The target is a DUF4251 domain-containing protein from Nonlabens.

Target sequence: MKKLITGLLVLISLSLISCKSSFTETKRMELTAIQKDLESKSFEFQADAAFPFQTQAFNNVANDLLLQTGNNANRINLQGNNYSVQVGEKKAQFNLPFYGERRLSGGYNGDNTGFDFTSAIEVSNNQIIAKNGYLSYKFKASNKTESVDVELMIYSLNSVNLSVNSSHRTFMKYEGTLIFKEIE

Starting nanobody, numbered sequentially like the target: QVQLVESGGGLVQPGGSLRLSCAASGFDINYSLMGWYRQAPGKQRELVARFVLGFSANYADSVKGRFTISGDNAKNTVYLQMNSLKPEDTAVYYCNAKESGGAYGGGSENYWGQGTQVTVSS

The two are predicted to dock like this:
Amino acid sequence: MKKLITGLLVLISLSLISCKSSFTETKRMELTAIQKDLESKSFEFQADAAFPFQTQAFNNVANDLLLQTGNNANRINLQGNNYSVQVGEKKAQFNLPFYGERRLSGGYNGDNTGFDFTSAIEVSNNQIIAKNGYLSYKFKASNKTESVDVELMIYSLNSVNLSVNSSHRTFMKYEGTLIFKEIE
Amino acid sequence: QVQLVESGGGLVQPGGSLRLSCAASGFDINYSLMGWYRQAPGKQRELVARFVLGFSANYADSVKGRFTISGDNAKNTVYLQMNSLKPEDTAVYYCNAKESGGAYGGGSENYWGQGTQVTVSS
């Protein structure tokens, strides 16, 4: 009985290791290819949806405004509007809508303009997070008066989350796709 | 002080080519939305091409495949290469720069050149 139970536990352990290694290895190879391309090519994040940070003030205003357009405060459809972030060698161009509150400047109806600027960037991370199955790509950008920290969480070219943490605005998350372009 | 100076316009036969230049000063074109617009007599000014240097350009449908916008960061200069010119391309061509202001649809500064005439005729 003791030898049979020990043999069964070893077999179960080997099965778990084999399955996990195979799945993780395939995903690791995919993300490693993307990681290499991020270092050597220009790319574009194409935004398909926005997910505003939920506050009571935002939800009150957003529901009144968004119901007339067929959107809601949890997910805003961006398809067909050509919202994007283009990233090249040491610079990025932002064209993203903003849905939220500016920090320290007051309510939702304040300077509610999008991210529409081009700046130099500083890449701070390009790392595969094997435990969670995504690639984390981080950079900082700024315009004249505002700085943003950007993270791309890349699960695949077709499943990318882009997060923007601004010095002046509430947190924004976008969902979309990633396209690599040749450097011109 | 921001300044845009166009050059390279002129008279050319149909099917010919011209290269327009826009020399910029007082700002860095590398961080600006740069473009070419044109205005024919009696018509509204229309977009021809625009880009941020090093990123994908947008073209009017009427010029796709014939015109190419480009830039030289070292010279702070933007170009419009115009090939296979047609009489319908006859217009004054303007260089434009939009300063990035972080505002979507507001607060941005626009700068215009004086324009350069392009005439396509036999």

Every structure and outcome here reflects how a computer model sees the interface, and none comes from an experiment.

Binder Y31, in CDR1, rests against target K91, T118, S119 and A120. What does Y31->N do?

Prediction: The swap is computed to be strongly unfavorable, and the starting design remains the parent sequence. The mutant has no reliable placement on the target. Asparagine is probably too small and polar to replace the broad face of the ring.

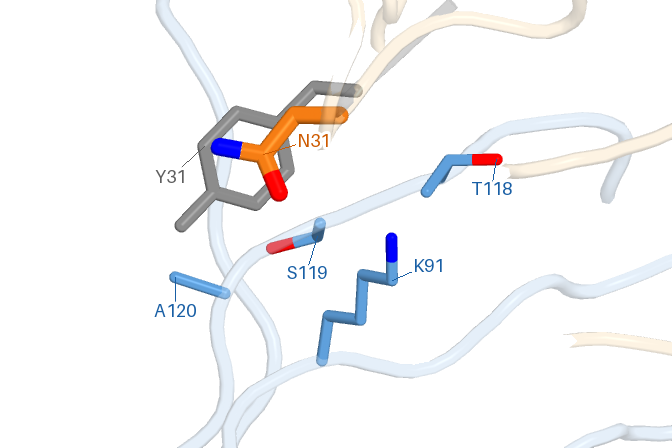
Y31->N beside target K91, T118, S119 and A120, with the old side chain gray, the new one orange and target residues blue. In every panel, a dashed line is a polar contact in that particular model; some don't hold up in repeat predictions, and the text doesn't count them.

Binder N30 in CDR1 packs and hydrogen-bonds with target K91, the backbone of L53 in CDR2 bonds to the same lysine, and Y104 in CDR3 grazes target T113 and G114. How does N30->D + L53->G + Y104->F fare?

Prediction: It ranks worse and is dropped. Its position on the target is uncertain. Glycine might loosen the backbone that holds K91, but this mutant cannot separate the three swaps.

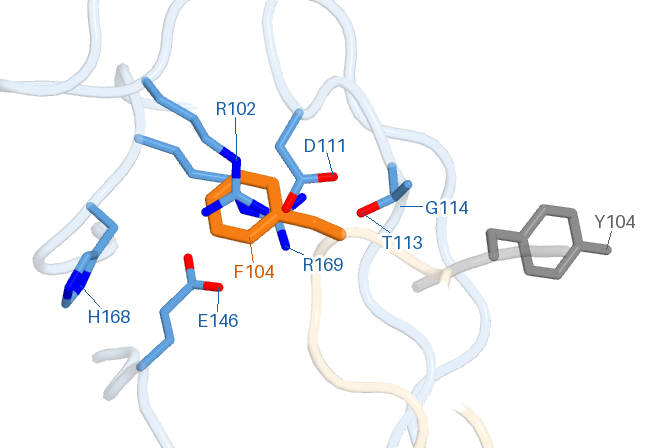
Y104->F, overlaid on the parent's pose, near target T113, G114, E146 and H168.

Binder E99, in CDR3, has no lasting contact with the target. What follows from E99->A?

Prediction: The ranking is essentially unchanged, and the parent sequence stays. The pose shifts, but alanine finds no steady partner either, suggesting that this charge contributes little.

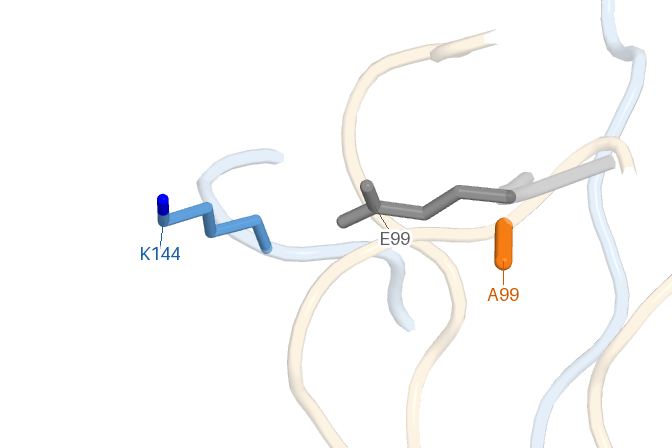
E99->A near target K144.

Binder Y104 only brushes target T113 and G114. What does Y104->F do alone?

Prediction: It is computed to be about neutral and is not kept. Phenylalanine lies against target E146 and H168, with no net benefit. The hydroxyl seems dispensable, so the earlier triple mutant's loss more likely involved its other swaps.

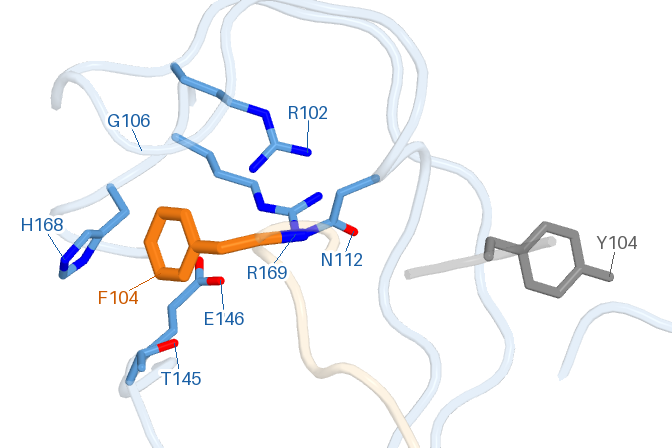
Y104->F, with the parent overlaid on the new pose, near target T145, E146, H168 and R169.

Binder S56, in CDR2, hydrogen-bonds to target K181. What happens with S56->F?

Prediction: The swap is predicted to strengthen binding, and this mutant becomes the parent sequence. In a shifted pose, F56 packs against target E44, Q86, I179, F180 and K181, with a backbone hydrogen bond to Q86. Binder F55 also reaches target S42. Covering nonpolar surface, including the carbon stems of polar side chains, probably outweighs serine's lost bond.

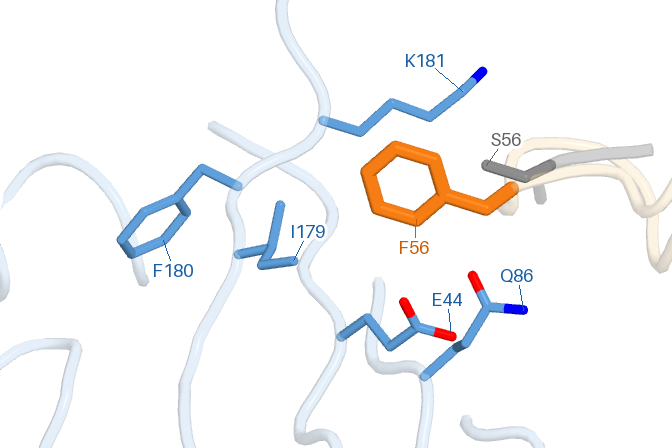
S56->F among target E44, Q86, I179, F180 and K181.

Binder F56 now covers that patch, from target E44 and Q86 to I179, F180 and K181. What is the effect of F56->A?

Prediction: A large predicted loss, so F56 stays. Alanine just skims target Q86, the pose moves, and binder F55 loses target S42. New contacts from binder Y31, S100 and A103 do not compensate. This supports the idea that the ring's bulk matters.

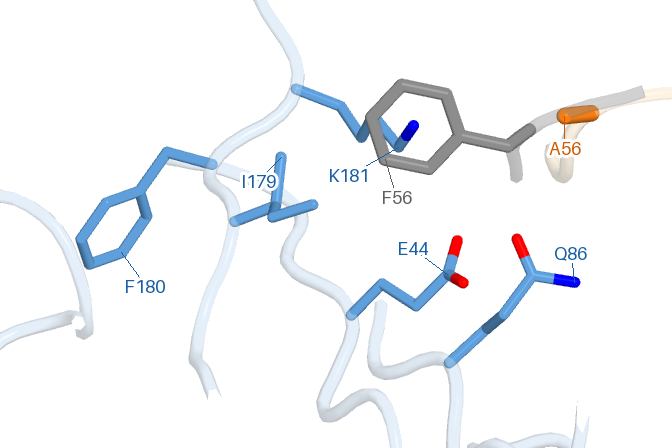
F56->A beside target E44, Q86, I179, F180 and K181.

Binder F55, in CDR2, sits against target S42, Q86, V87, G88, K91, A92 and Q93. F56 covers the adjoining patch, and A103 in CDR3 grazes target T145. How does F55->Y + F56->T + A103->L compare?

Prediction: It ranks far worse and is discarded, with no dependable pose. Losing the ring at 56 could be enough, as alanine suggested, though the other swaps may contribute.

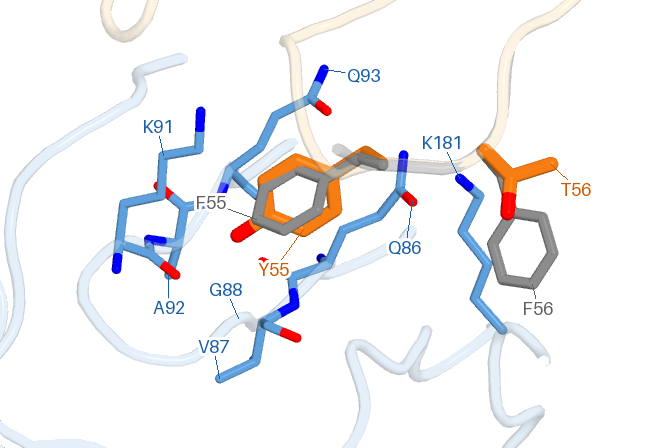
F55->Y + F56->T, overlaid on the parent's pose, near target Q86, V87, G88, K91, Q93 and K181.

Binder G107, in CDR3, makes no consistent target contact. Does G107->A matter?

Prediction: The mutant ranks level with the parent sequence, which is retained. Alanine also stays clear of the target, and the loop apparently has room for its methyl group.

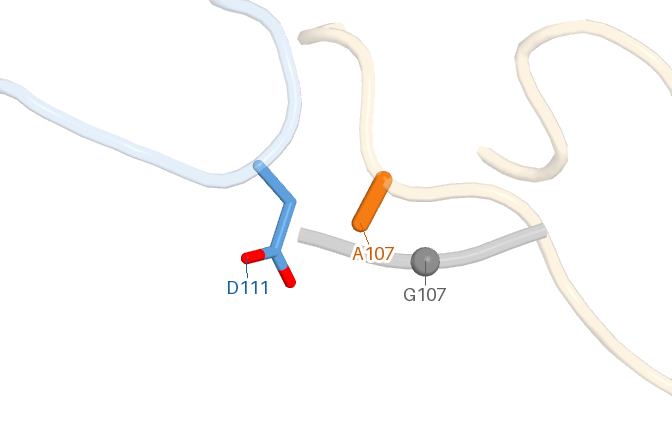
G107->A near target D111.

Binder N30 holds target K91 through packing and through backbone and side-chain hydrogen bonds. What comes of N30->Y?

Prediction: No appreciable change is computed, and N30 stays. Tyrosine keeps the packing and backbone bond but lacks the side-chain bond. The pose shifts, and binder S100 loses a hydrogen bond to the backbone of target T118. The backbone contact at 30 may matter more than the particular side chain.

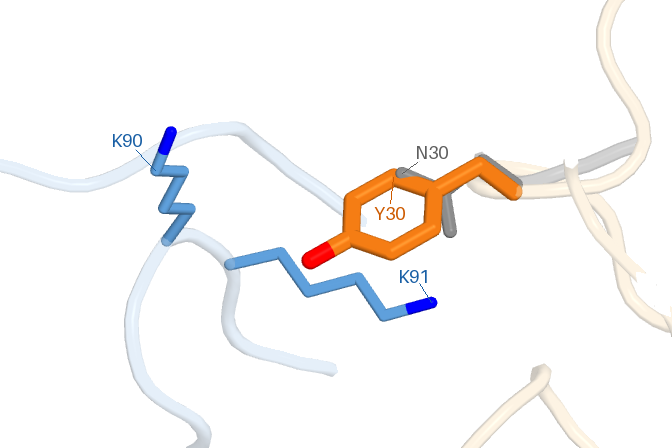
N30->Y beside target K90 and K91.

Binder F55 nestles against target S42, Q86 to G88 and K91 to Q93. What does F55->W bring?

Prediction: It is predicted to weaken binding sharply and is set aside. The model cannot settle on an arrangement for the pair. Tryptophan's double ring may be too large for a site that fits phenylalanine closely.

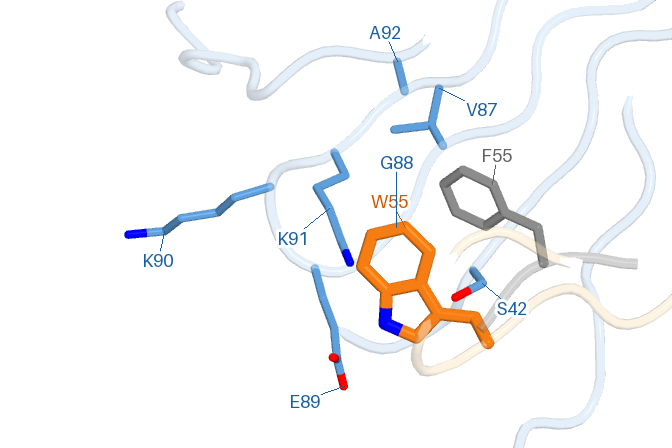
F55->W near target S42, V87, G88, K91 and A92.

Binder G54, in CDR2, lightly touches target S42 and K181. How does G54->K turn out?

Prediction: The swap is computed to be highly unfavorable, so glycine remains. No trustworthy pose emerges, and glycine's faint contacts do not explain the loss. The loop may need a backbone shape that glycine adopts easily, or lysine may be repelled by nearby target lysines.

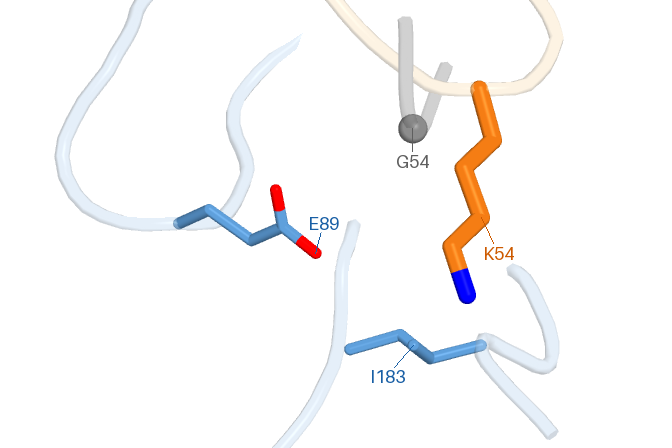
G54->K near target E89 and I183.

The ring of binder F55 still lies between target Q86 to G88 and K91 to Q93. What about F55->Q?

Prediction: This mutant ranks much worse, lacks a well-defined pose and is not kept. Flexible, polar glutamine presumably cannot pack like a flat ring. Together with tryptophan, it suggests that the site selects for both size and nonpolar character.

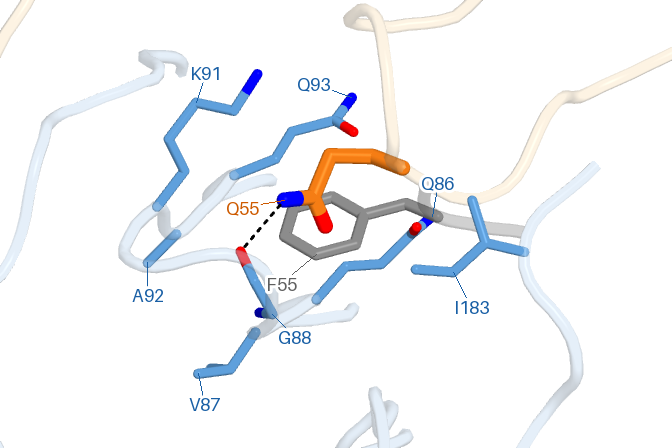
F55->Q beside target Q86, V87, G88, K91, A92 and Q93.

Binder N30 bonds to target K91, while binder A103 and Y104 only graze target T145 and G106, respectively. What results from N30->D + A103->I + Y104->L?

Prediction: A predicted gain, and all three swaps enter the parent sequence. The pose shifts, and D30 forms a salt bridge with target K91 while keeping its backbone bond. I103 packs against target F117, S142, N143, E146 and V148, and L104 against E146 and H168. They also make backbone hydrogen bonds, I103 to E146 and L104 to R169. Binder Y31 and S100 gain packing with target T118.

Charge pairing and a better-seated CDR3 are both plausible causes, but no swap is isolated. Since D30 is tolerated here, L53->G becomes the main suspect in the first triple mutant.

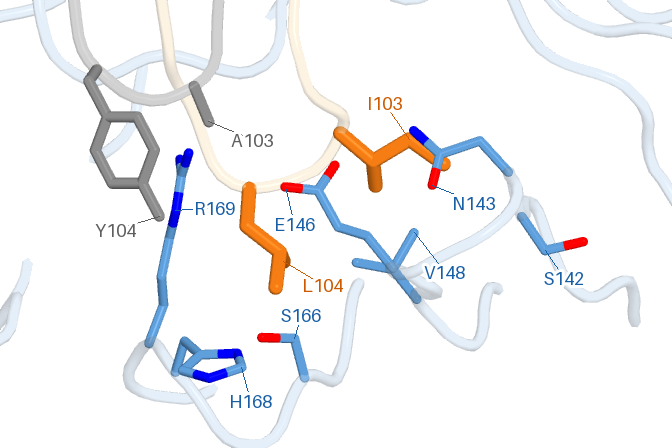
A103->I + Y104->L, with the parent overlaid on the new pose, among target S142, N143, E146, V148, H168 and R169.

Binder G101, in CDR3, makes glancing contact with target D116 and F117. What does G101->L change?

Prediction: The mutant ranks better and takes over as the parent sequence. Leucine itself has no steady target contact. Binder S100 trades its packing and hydrogen bond at target T118 for packing on F117, and binder L104 reaches target F115. The benefit seems indirect, perhaps because replacing glycine restricts the loop to a useful shape.

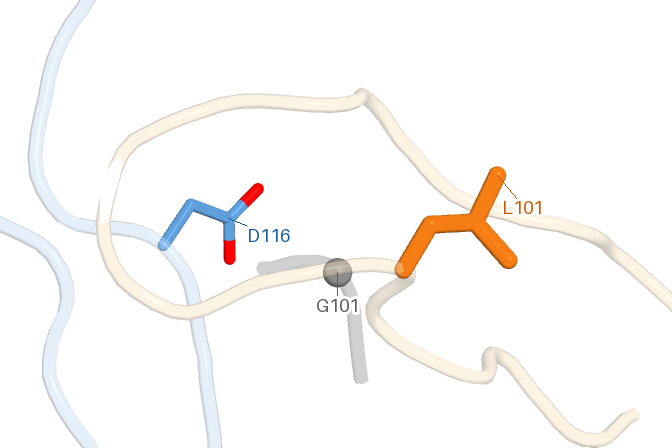
G101->L near target D116.

Binder S100 hydrogen-bonds to the backbone of target D116 and leans on F117. How does S100->P rank?

Prediction: It ranks worse, and serine is retained. Proline keeps the contact with target F117 but loses the hydrogen bond. It has no group to donate one, which is a likely reason for the loss.

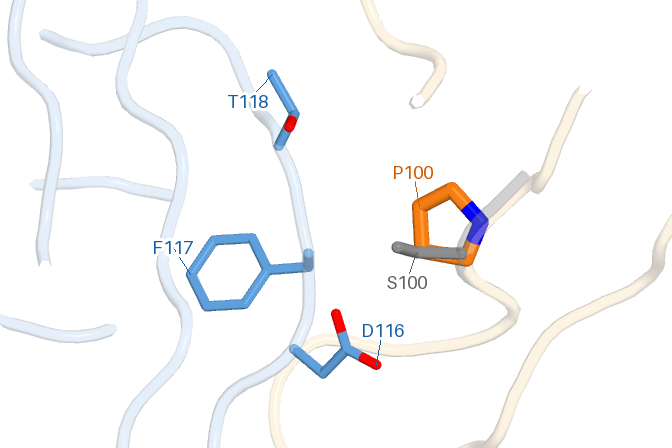
S100->P beside target D116, F117 and T118.

Binder F56 covers the patch around target I179, S100 contacts target D116 and F117, and I103 sits among target F117, S142, N143, E146 and V148. What is expected of F56->H + S100->G + I103->M?

Prediction: The combination is predicted to weaken binding greatly and is dropped. The model is unsure where it sits. A more polar ring, a missing hydroxyl and a more flexible chain could each hurt, and their shares cannot be told apart.

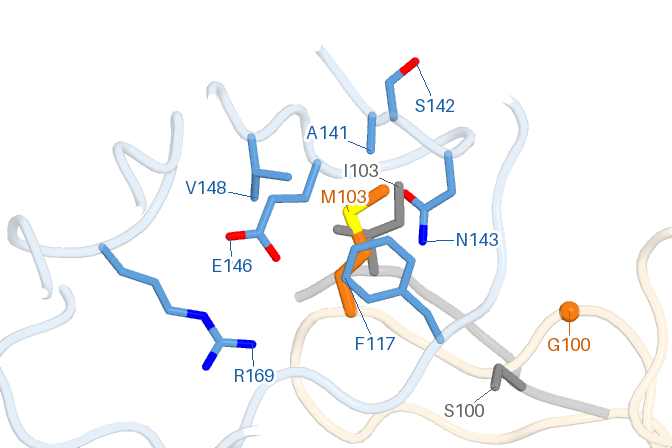
I103->M + S100->G near target F117, S142, N143, E146 and V148.

Binder D30 meets target K91 with packing, a salt bridge and a backbone hydrogen bond. What follows from D30->P?

Prediction: A steep predicted loss with no credible pose, so D30 stays. Charge alone is an unlikely explanation, since uncharged asparagine and tyrosine were tolerated. Proline more probably distorts the backbone that all three used to hold target K91.

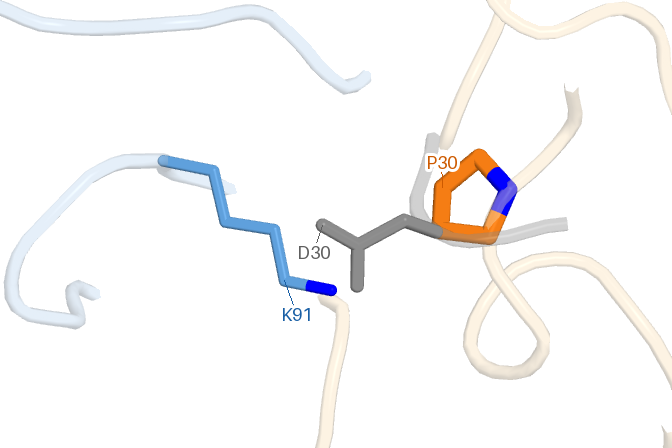
D30->P, overlaid on the parent's pose, beside target K91.

Binder S100 lies against target F117 and bonds to the backbone of D116. What does S100->K do?

Prediction: It is computed to be very unfavorable and is not carried forward. Lysine packs against target D116 and F117 and forms a salt bridge with D116, but serine's hydrogen bond is gone. Binder K98 also loses its own salt bridge to D116, and binder I103 its backbone bond to target E146. The new charge pair apparently displaces an existing one and unsettles the loop.

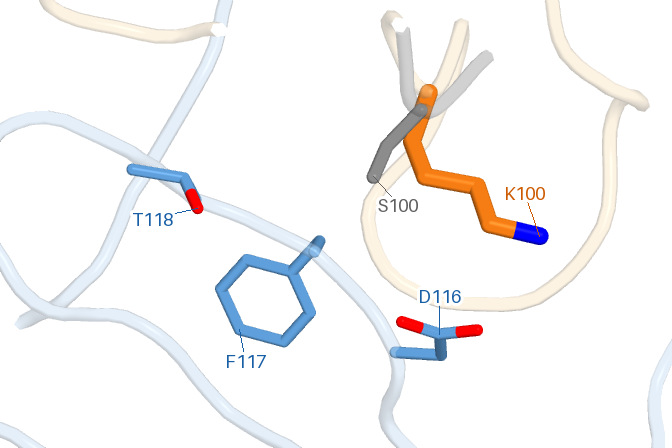
S100->K beside target D116, F117 and T118.

The best design overall carries N30->D + S56->F + G101->L + A103->I + Y104->L. It ranks far better than the start and has a confidently predicted interface.

Final sequence: QVQLVESGGGLVQPGGSLRLSCAASGFDIDYSLMGWYRQAPGKQRELVARFVLGFFANYADSVKGRFTISGDNAKNTVYLQMNSLKPEDTAVYYCNAKESLGILGGGSENYWGQGTQVTVSS

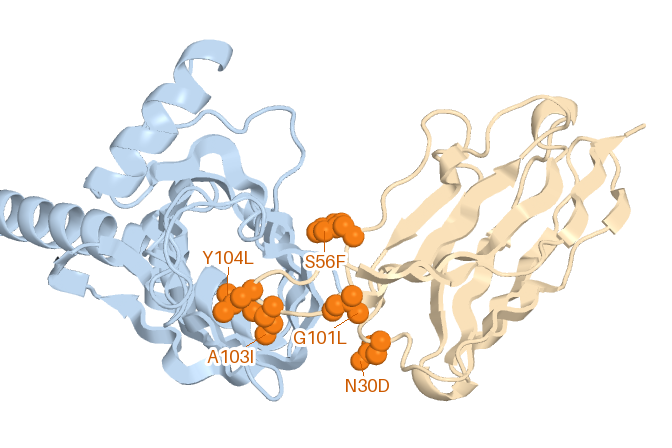
The whole final complex, with the target pale blue, the binder pale orange and side chains that differ from the start as orange spheres.

Against this target, the predictions favor aromatic rings on the exposed strands: binder Y31 over target K91, S119 and A120, F55 against target Q86 to G88 and K91 to Q93, and F56 around target I179. Target K91 is a hub, held by backbone bonds from binder positions 30 and 53, with aspartate at 30 adding a salt bridge.

In CDR3, they favor a small hydrogen-bond donor at binder position 100, leaving K98 paired with target D116. Branched nonpolar side chains at 103 and 104 suit the surface around target F115, F117, V148 and H168, though their benefit was seen only together with D30. Leucine at 101 appears to help indirectly, while alanine at 99 or 107 makes little difference.

The models argue against giving up the rings at binder positions 31 and 56, making 55 larger or more polar, placing proline at 30 or 100, and putting lysine at 54 or 100.